# Fitting a minibinder to a helical face of a KilA-N domain

The site on this bacterial KilA-N DNA-binding domain-containing protein posed a problem of mixed chemistry. Nonpolar side chains lay among small glycine, alanine and serine residues, with arginines and acidic groups around them. A binder had to cover an uneven, partly greasy surface while leaving its polar groups either paired or in water.

Target sequence: MSDNELVFVPLELIENKILLLRGKKVMLDRDLATLYGVKTHVLNQAVRRNLKRFPSDFMFQLTQTEAKNLISQFVISSWGGLRKYPFVFTEQGVAMLSGILSSDRAIAVNIQIMRTFTKLRGMTKLRHPEAKRSGVRGIS

Starting minibinder, 67 residues: QRISLRNLGFPNAREFLADIRELRRENIASGEAAEAAGPEGLASEASIEFQDAVLLEVLEEWEREEQ

This is the structural model for those sequences.
């Protein structure tokens, strides 16, 4: 495949979407959906039809506490709250998403995402979702 | 760091890729891939082949880090 003029996502944009949660690098379902160019519910429906390939090491749903911490990070107000807590995908989960992505554009974006995760494996400076001063890194 | 593909049920990078490819085949067979592709249509064989090559490269790098 030649380097066609596929959509290119700036690396910094992808890096800013990678969170450290429960000691794992993850991305939110809605952030992935936006990058892929699909609606969040479409992505989640495709995953739900294939749950056996997304064990908890690949994908998990945020707890209320985790979701509230993320809302404080990204939302100016707490209006509306979360009606469904988001799912997040680990590196392995993003790799498995390759099996459900169907367009050239989504595939190209997913390649960039996986390369970003790989780049960050040797780094310790990631954006932490902890708005609270607890100092606990994830749930033990 | 010691996340291992074996601990996730995949003995090596090629087995993980094989599982991803099987998922893709299932989605194509069910018609879900065509619906998800939208107006741009399904990914080309060349694009899929390139993705699989990149996936293997990345997964093999993860595998080496687990040694």
């Amino acid at each position: 495949m030649s380097d066609n003029e596929l959509v290119f996502v700036p690396l910094e944009l992808i890096e800013n979407k990678i969170l450290l949660l429960r000691g794992k690098k993850v991305m939110l379902d809605r952030d992935l959906a936006t990058l892929y160019g699909v609606k969040t519910h479409v992505l989640n429906q495709a995953v739900r039809r294939n749950l056996k390939r997304f064990p908890s090491d690949f994908m998990f749903q945020l707890t209320q506490t985790e979701a509230k911490n993320l809302i404080s990070q990204f939302v100016i107000s707490s209006w509306g709250g979360l009606r469904k807590y988001p799912f997040v995908f680990t590196e392995q989960g993003v790799a498995m998403l390759s099996g459900i992505l169907s367009s050239d554009r989504a595939i190209a974006v997913n390649i960039q995402i996986m390369r970003t995760f790989t780049k960050l494996r040797g780094m310790t400076k990631l954006r932490h979702p902890e708005a609270k001063r607890s100092g606990v890194r994830g749930i033990s | 760091q010691r996340i291992s593909l074996r601990n996730l049920g995949f003995p090596n990078a090629r087995e993980f890729l094989a599982d991803i490819r099987e998922l893709r085949r299932e989605n194509i067979a069910s018609g879900e891939a065509a619906e998800a592709a939208g107006p741009e249509g399904l990914a080309s064989e060349a694009s899929i082949e390139f993705q699989d090559a990149v996936l293997l490269e990345v997964l093999e790098e993860w595998e080496r880090e687990e040694q």

All structures and binding outcomes here came from computation, and none from experiment. Each design added a mutation to the incumbent, the best design so far, and the mutation was carried forward only if predicted binding improved.

## The N-terminal loop and helix 1

Our model estimated that F10Y boosted binding. In the binder's N-terminal loop, F10 had rested against target F58, whereas the tyrosine only grazed target F58 and M96. Nearby, binder L8 exchanged its contact with target Q92 for one with P55. A hydroxyl can make an aromatic ring better suited to a partly exposed position, but the contacts did not clearly explain the gain. F10Y became the incumbent.

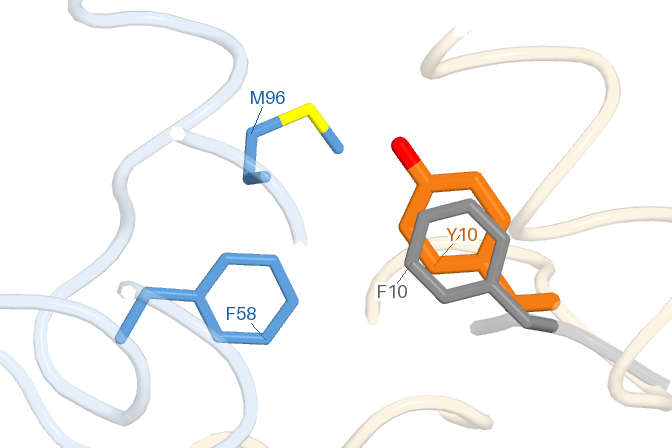
F10Y beside target F58 and M96, with the old side chain in gray, the new one in orange and target residues in blue. Dashes in these pictures mark polar contacts in a single prediction; only those that persist from model to model count as bonds in the text.

In the I20M variant, predicted recognition of the target was poorer than in the incumbent. I20, on binder helix 1, had packed against target M96 and S98. Methionine kept S98 but traded M96 for G99, and binder Q51 lost its packing against target S98. A compact, branched side chain may have fitted here better than a long, flexible one. I20 stayed.

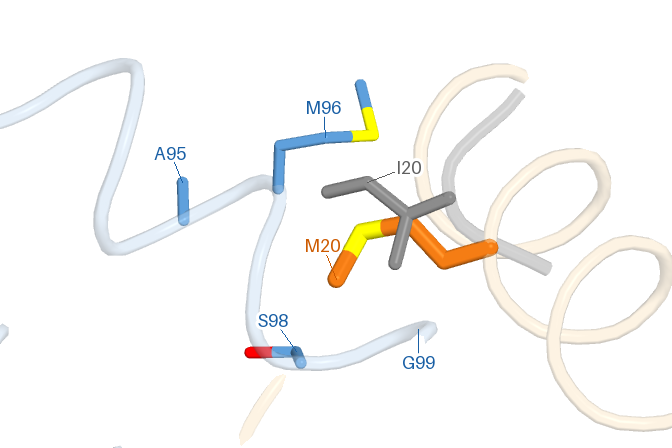
I20M with target A95, M96, S98 and G99.

## Polar positions on helix 3

One would expect the Q51Y variant to bind the target about as tightly as the incumbent. Binder Q51 had hydrogen-bonded to target S98 and lain against S98, I107 and I111. Tyrosine bonded instead to the backbone of target D104 and covered I107, A108 and I111, while binder F50 lost its contact with target I111. The ring seemed to redistribute interactions without a net benefit, and it was not kept.

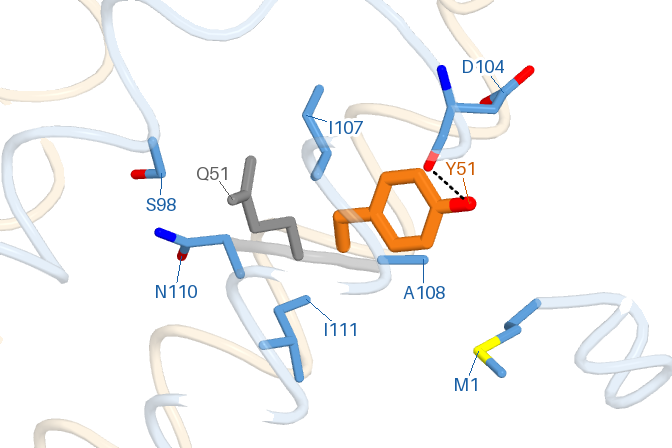
Q51Y among target residues including S98, D104, I107, A108 and I111.

By our model's estimate, E65T left binding essentially unchanged. Near the end of binder helix 3, E65 had lain against target R121 and formed a salt bridge with it. Threonine offered that arginine a hydrogen bond, suggesting that a neutral polar partner could serve about as well as a charged one. The incumbent retained E65.

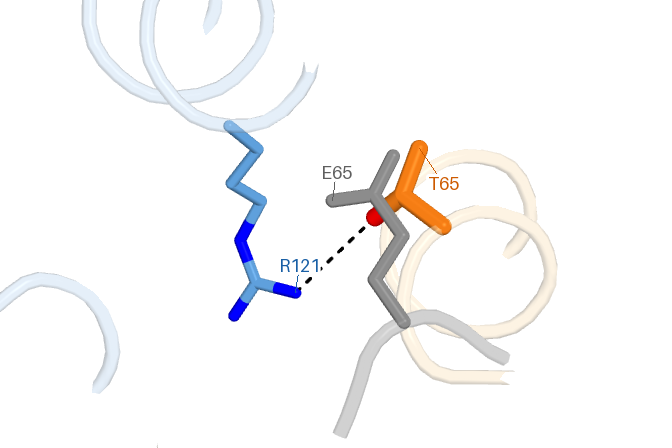
E65T next to target R121.

## Where helices 1 and 2 meet the target

In the A36V variant, computed recognition of the target improved over the incumbent. A36, on binder helix 2, had been in glancing contact with target V38, V42 and S102. Valine's contacts were also light, but extended to target A46, R49, I100 and L101. Its added methyl groups plausibly filled space that alanine had left open. Binder R24 also gained a hydrogen bond to the backbone of target S98, although some contacts elsewhere were lost. The incumbent became F10Y/A36V.

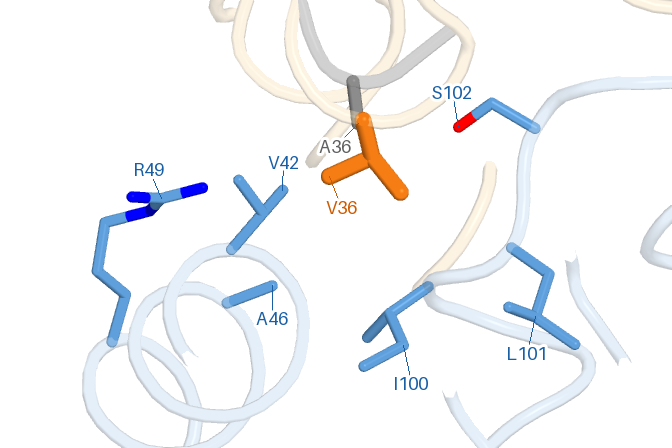
A36V with target V42, A46, R49, I100, L101 and S102.

Compared with the incumbent, the N27E variant was expected to bind about as tightly. N27, on binder helix 1, had hydrogen-bonded to the backbone of target G99. Glutamate instead formed a salt bridge with target R49, bonded to N50 and leaned on I100. The lost backbone bond and the cost of stripping water from a carboxylate may have offset these additions. N27 remained.

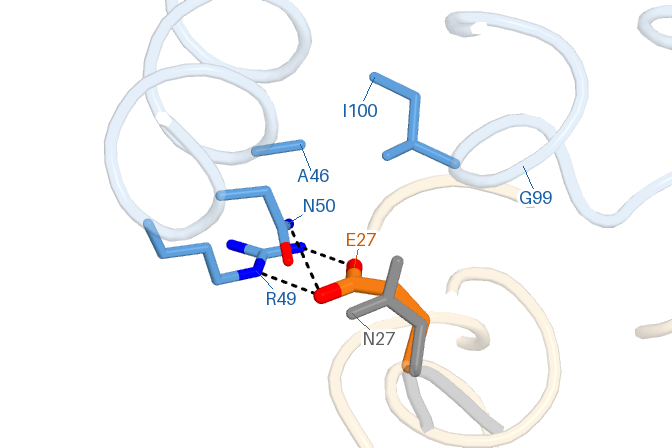
N27E near target R49, N50, G99 and I100.

## The loops and the start of helix 3

The model estimated that L5V made no real difference to binding. Leucine and valine at this binder loop position each only brushed target Q92, and no other contacts changed. The position appeared to contribute little, and the mutation was set aside.

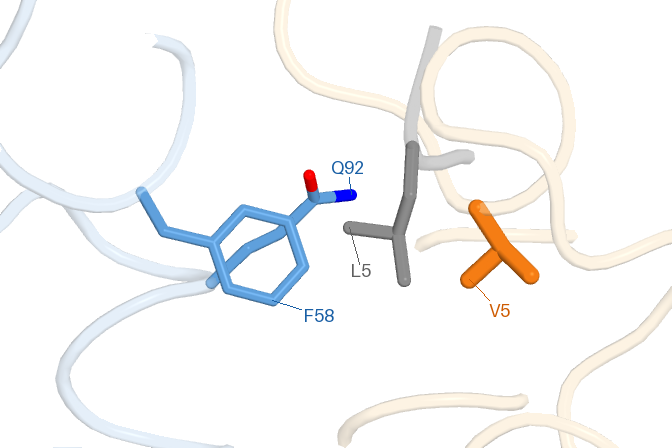
L5V with target F58 and Q92.

In the S47A variant, predicted recognition was on a par with the incumbent. Removing the hydroxyl from this helix 3 residue removed its hydrogen bond to target D104, leaving alanine in faint contact with target D104 and I107. Exposed hydrogen bonds compete with water, and alanine suits helices, so the exchange may have cost little. S47 was retained.

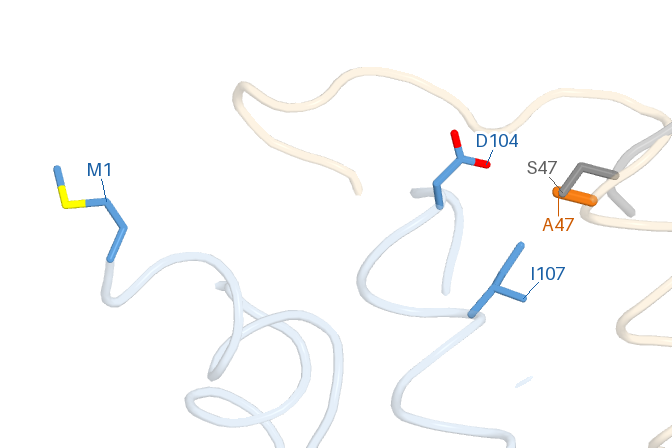
S47A near target D104 and I107.

One would expect E40M to bind the target much as the incumbent did. In the binder loop between helices 2 and 3, E40 had hydrogen-bonded to target S103 and lain along R105. Methionine packed against both, which suggested that a negative charge was not required here despite the neighbouring arginine. The incumbent stood.

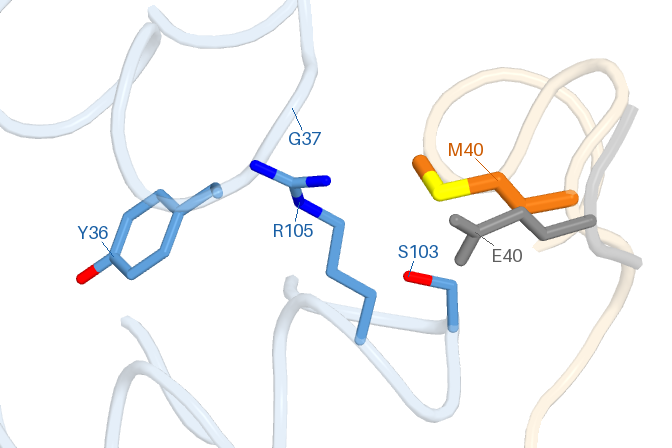
E40M with target Y36, G37, S103 and R105.

## Facing the target from A95 to S102

Our model estimated that A33L diminished binding. A33, on binder helix 2, had bonded through its backbone to target S102. Leucine preserved that bond and added packing against target I100 and S102, but binder N27 lost its hydrogen bond to the backbone of target G99. The extra bulk may have disturbed a close approach between the chains, though the contacts alone did not establish this. A33 stayed.

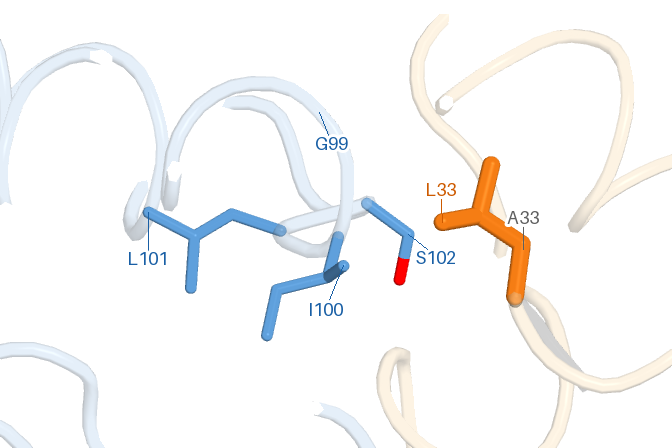
A33L beside target G99, I100, L101 and S102.

In the I20Y variant, modelled recognition fell below that of the incumbent. Binder I20 had been seated against target A95, M96 and S98, whereas tyrosine met M96, S98 and G99. Binder W62 also lost contact with target A95, and binder N27 lost its bond to target G99. Gains elsewhere did not compensate. Both methionine and tyrosine had now shifted toward target G99 and fared worse, suggesting that isoleucine's shape mattered. The mutation was dropped.

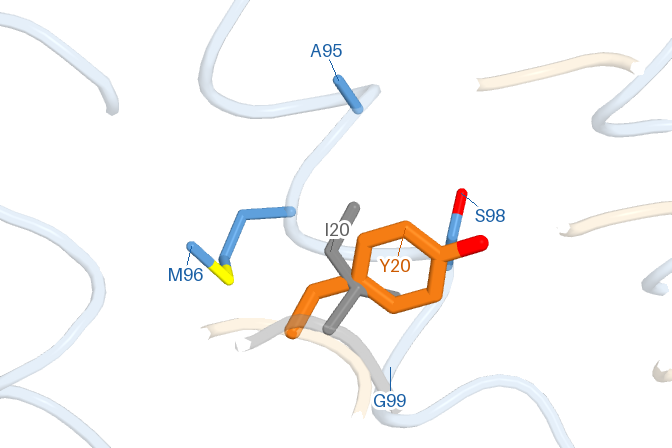
I20Y with target A95, M96, S98 and G99.

## Around target F58 and Q92

The L5P variant would be expected to bind about as tightly as the incumbent. Proline gave up binder L5's marginal contact with target Q92 and made no lasting contact of its own, while binder F16 picked up packing against that glutamine. The loop apparently tolerated a more constrained backbone, but L5 was kept.

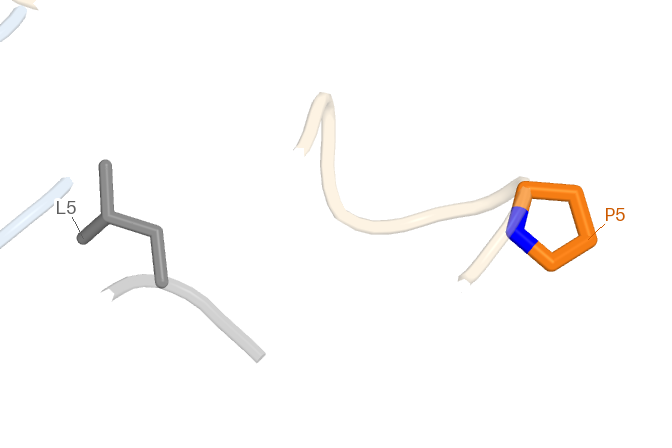
L5P, with the old binder laid onto the new pose and no target residue close enough to draw.

The model predicted that F16N weakened binding. On binder helix 1, F16 had covered a nonpolar patch formed by target F58, A95 and M96. Asparagine merely skimmed target Q92. Binder L8 also lost target F58, and binder D19 lost both its packing and its salt bridge with target R53. A short polar side chain probably left the patch poorly covered and loosened its surroundings. F16 remained.

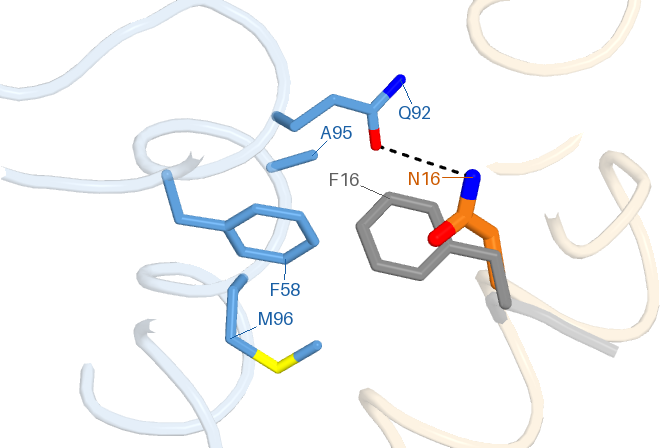
F16N with target F58, Q92, A95 and M96.

## Helix 3 and the surface around target A95

In the Q51N variant, predicted recognition roughly equalled that of the incumbent. Binder Q51 had been touching target I107 and I111 and bonding to the backbone of A108. The shorter asparagine kept only I107. Together with Q51Y, this suggested that the position accepted quite different sizes and depended on no particular hydrogen bond. Q51 stayed.

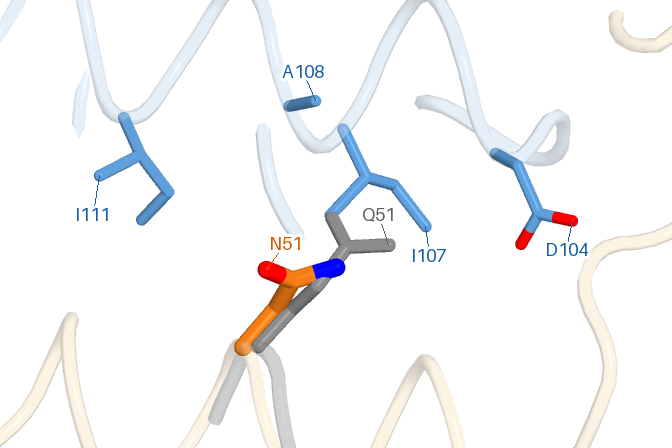
Q51N near target D104, I107, A108 and I111.

One would expect L5A to hold the target about as well as the incumbent. Alanine had no persistent target contact in place of leucine's light touch on target Q92, and binder F16 again gained packing there. Valine, proline and alanine all pointed to a side chain of little importance to the interface. The incumbent was unchanged.

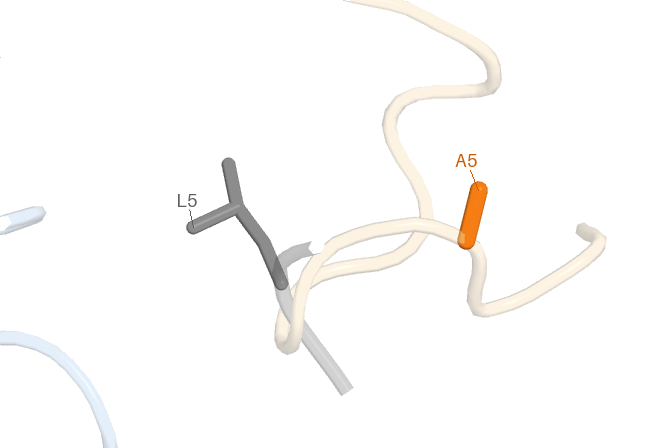
L5A, with the old binder overlaid on the new pose and no target residue within drawing distance.

Our model estimated that L59F strengthened binding. L59, on binder helix 3, had packed against target M114, whereas phenylalanine reached target A95. Binder W62 gave up that alanine, and binder V58 lost target M114. Toward the start of the helix, binder S44 gained hydrogen bonds to target D104, and binder S47 settled against target I107. The ring may have filled the space over the small alanine and helped reseat the helix. The incumbent became F10Y/A36V/L59F.

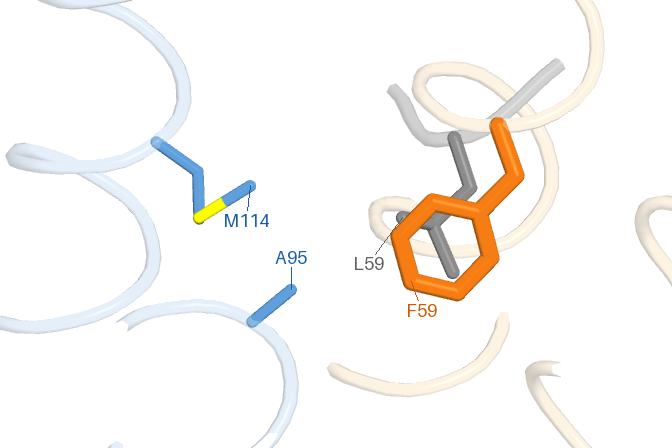
L59F with target A95 and M114.

In the L55M variant, computed recognition was about equal to that of the incumbent. Both leucine and methionine at this helix 3 position rested on target M114, with no changes elsewhere. These similarly sized nonpolar side chains seemed interchangeable here, and L55 was retained.

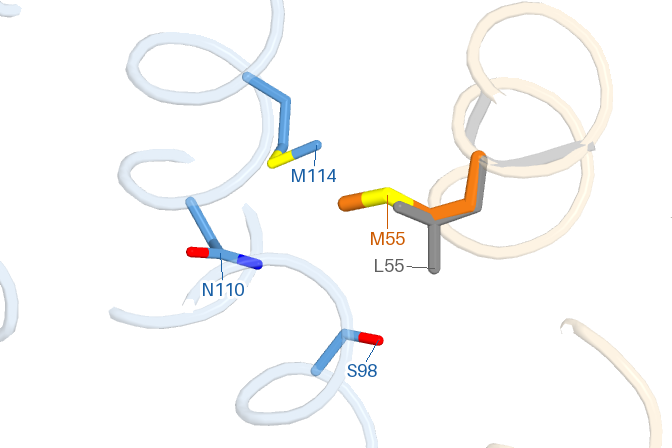
L55M near target S98, N110 and M114.

The F16M variant was expected to bind about as tightly as the incumbent. Methionine kept binder F16's contact with target F58 but lost A95 and M96, while binder L55 gained packing on target A95. Set beside F16N, this suggested that position 16 needed nonpolar bulk reaching target F58 more than it needed an aromatic ring. The mutation was not carried forward.

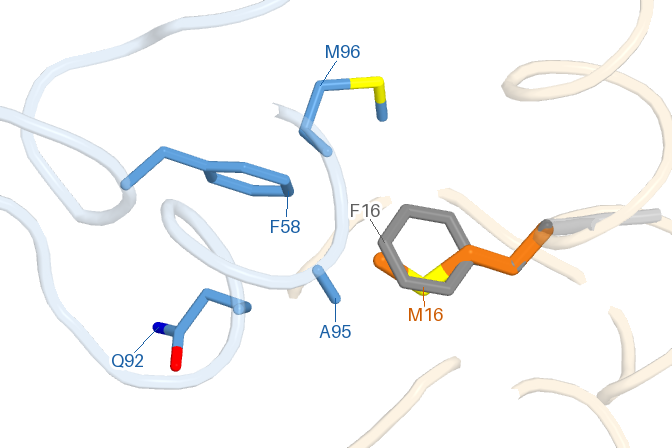
F16M with target F58, Q92, A95 and M96.

## The whole interface

The best design was F10Y/A36V/L59F. Its predicted binding was far better than that of the starting design, and its interface was modelled with confidence.

Final sequence: QRISLRNLGYPNAREFLADIRELRRENIASGEAAEVAGPEGLASEASIEFQDAVLLEVFEEWEREEQ

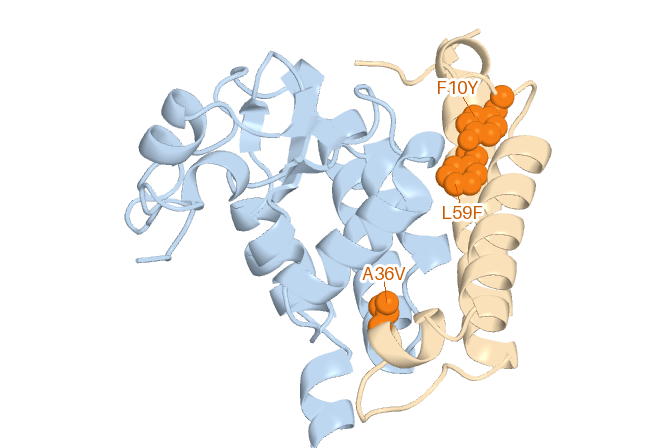
The final complex, with the target in pale blue, the binder in pale orange and the side chains that differ from the start as orange spheres.

The predictions favored a nonpolar centre matched to the target's shape. On binder helix 1, that meant phenylalanine or methionine at 16 against target F58, and isoleucine at 20 against target M96 and S98. On helix 2, they favored a small alanine at 33 and valine at 36, near target S102 and I100. On helix 3, they favored phenylalanine at 59 over target A95, with leucine or methionine at 55 on target M114. Tyrosine was preferred at binder position 10, for unclear reasons.

Binder L23, F50, V54 and W62 supplied further packing, and binder D19, E26, E32 and E35 paired with target R53 or R49, but none of these was varied. Changes at binder positions 5, 27, 40, 47, 51 and 65 made little predicted difference, even when a salt bridge was gained or lost. The changes to avoid, according to the predictions, were a short polar residue at binder position 16, a longer or bulkier replacement for isoleucine at 20, and leucine's extra bulk at 33.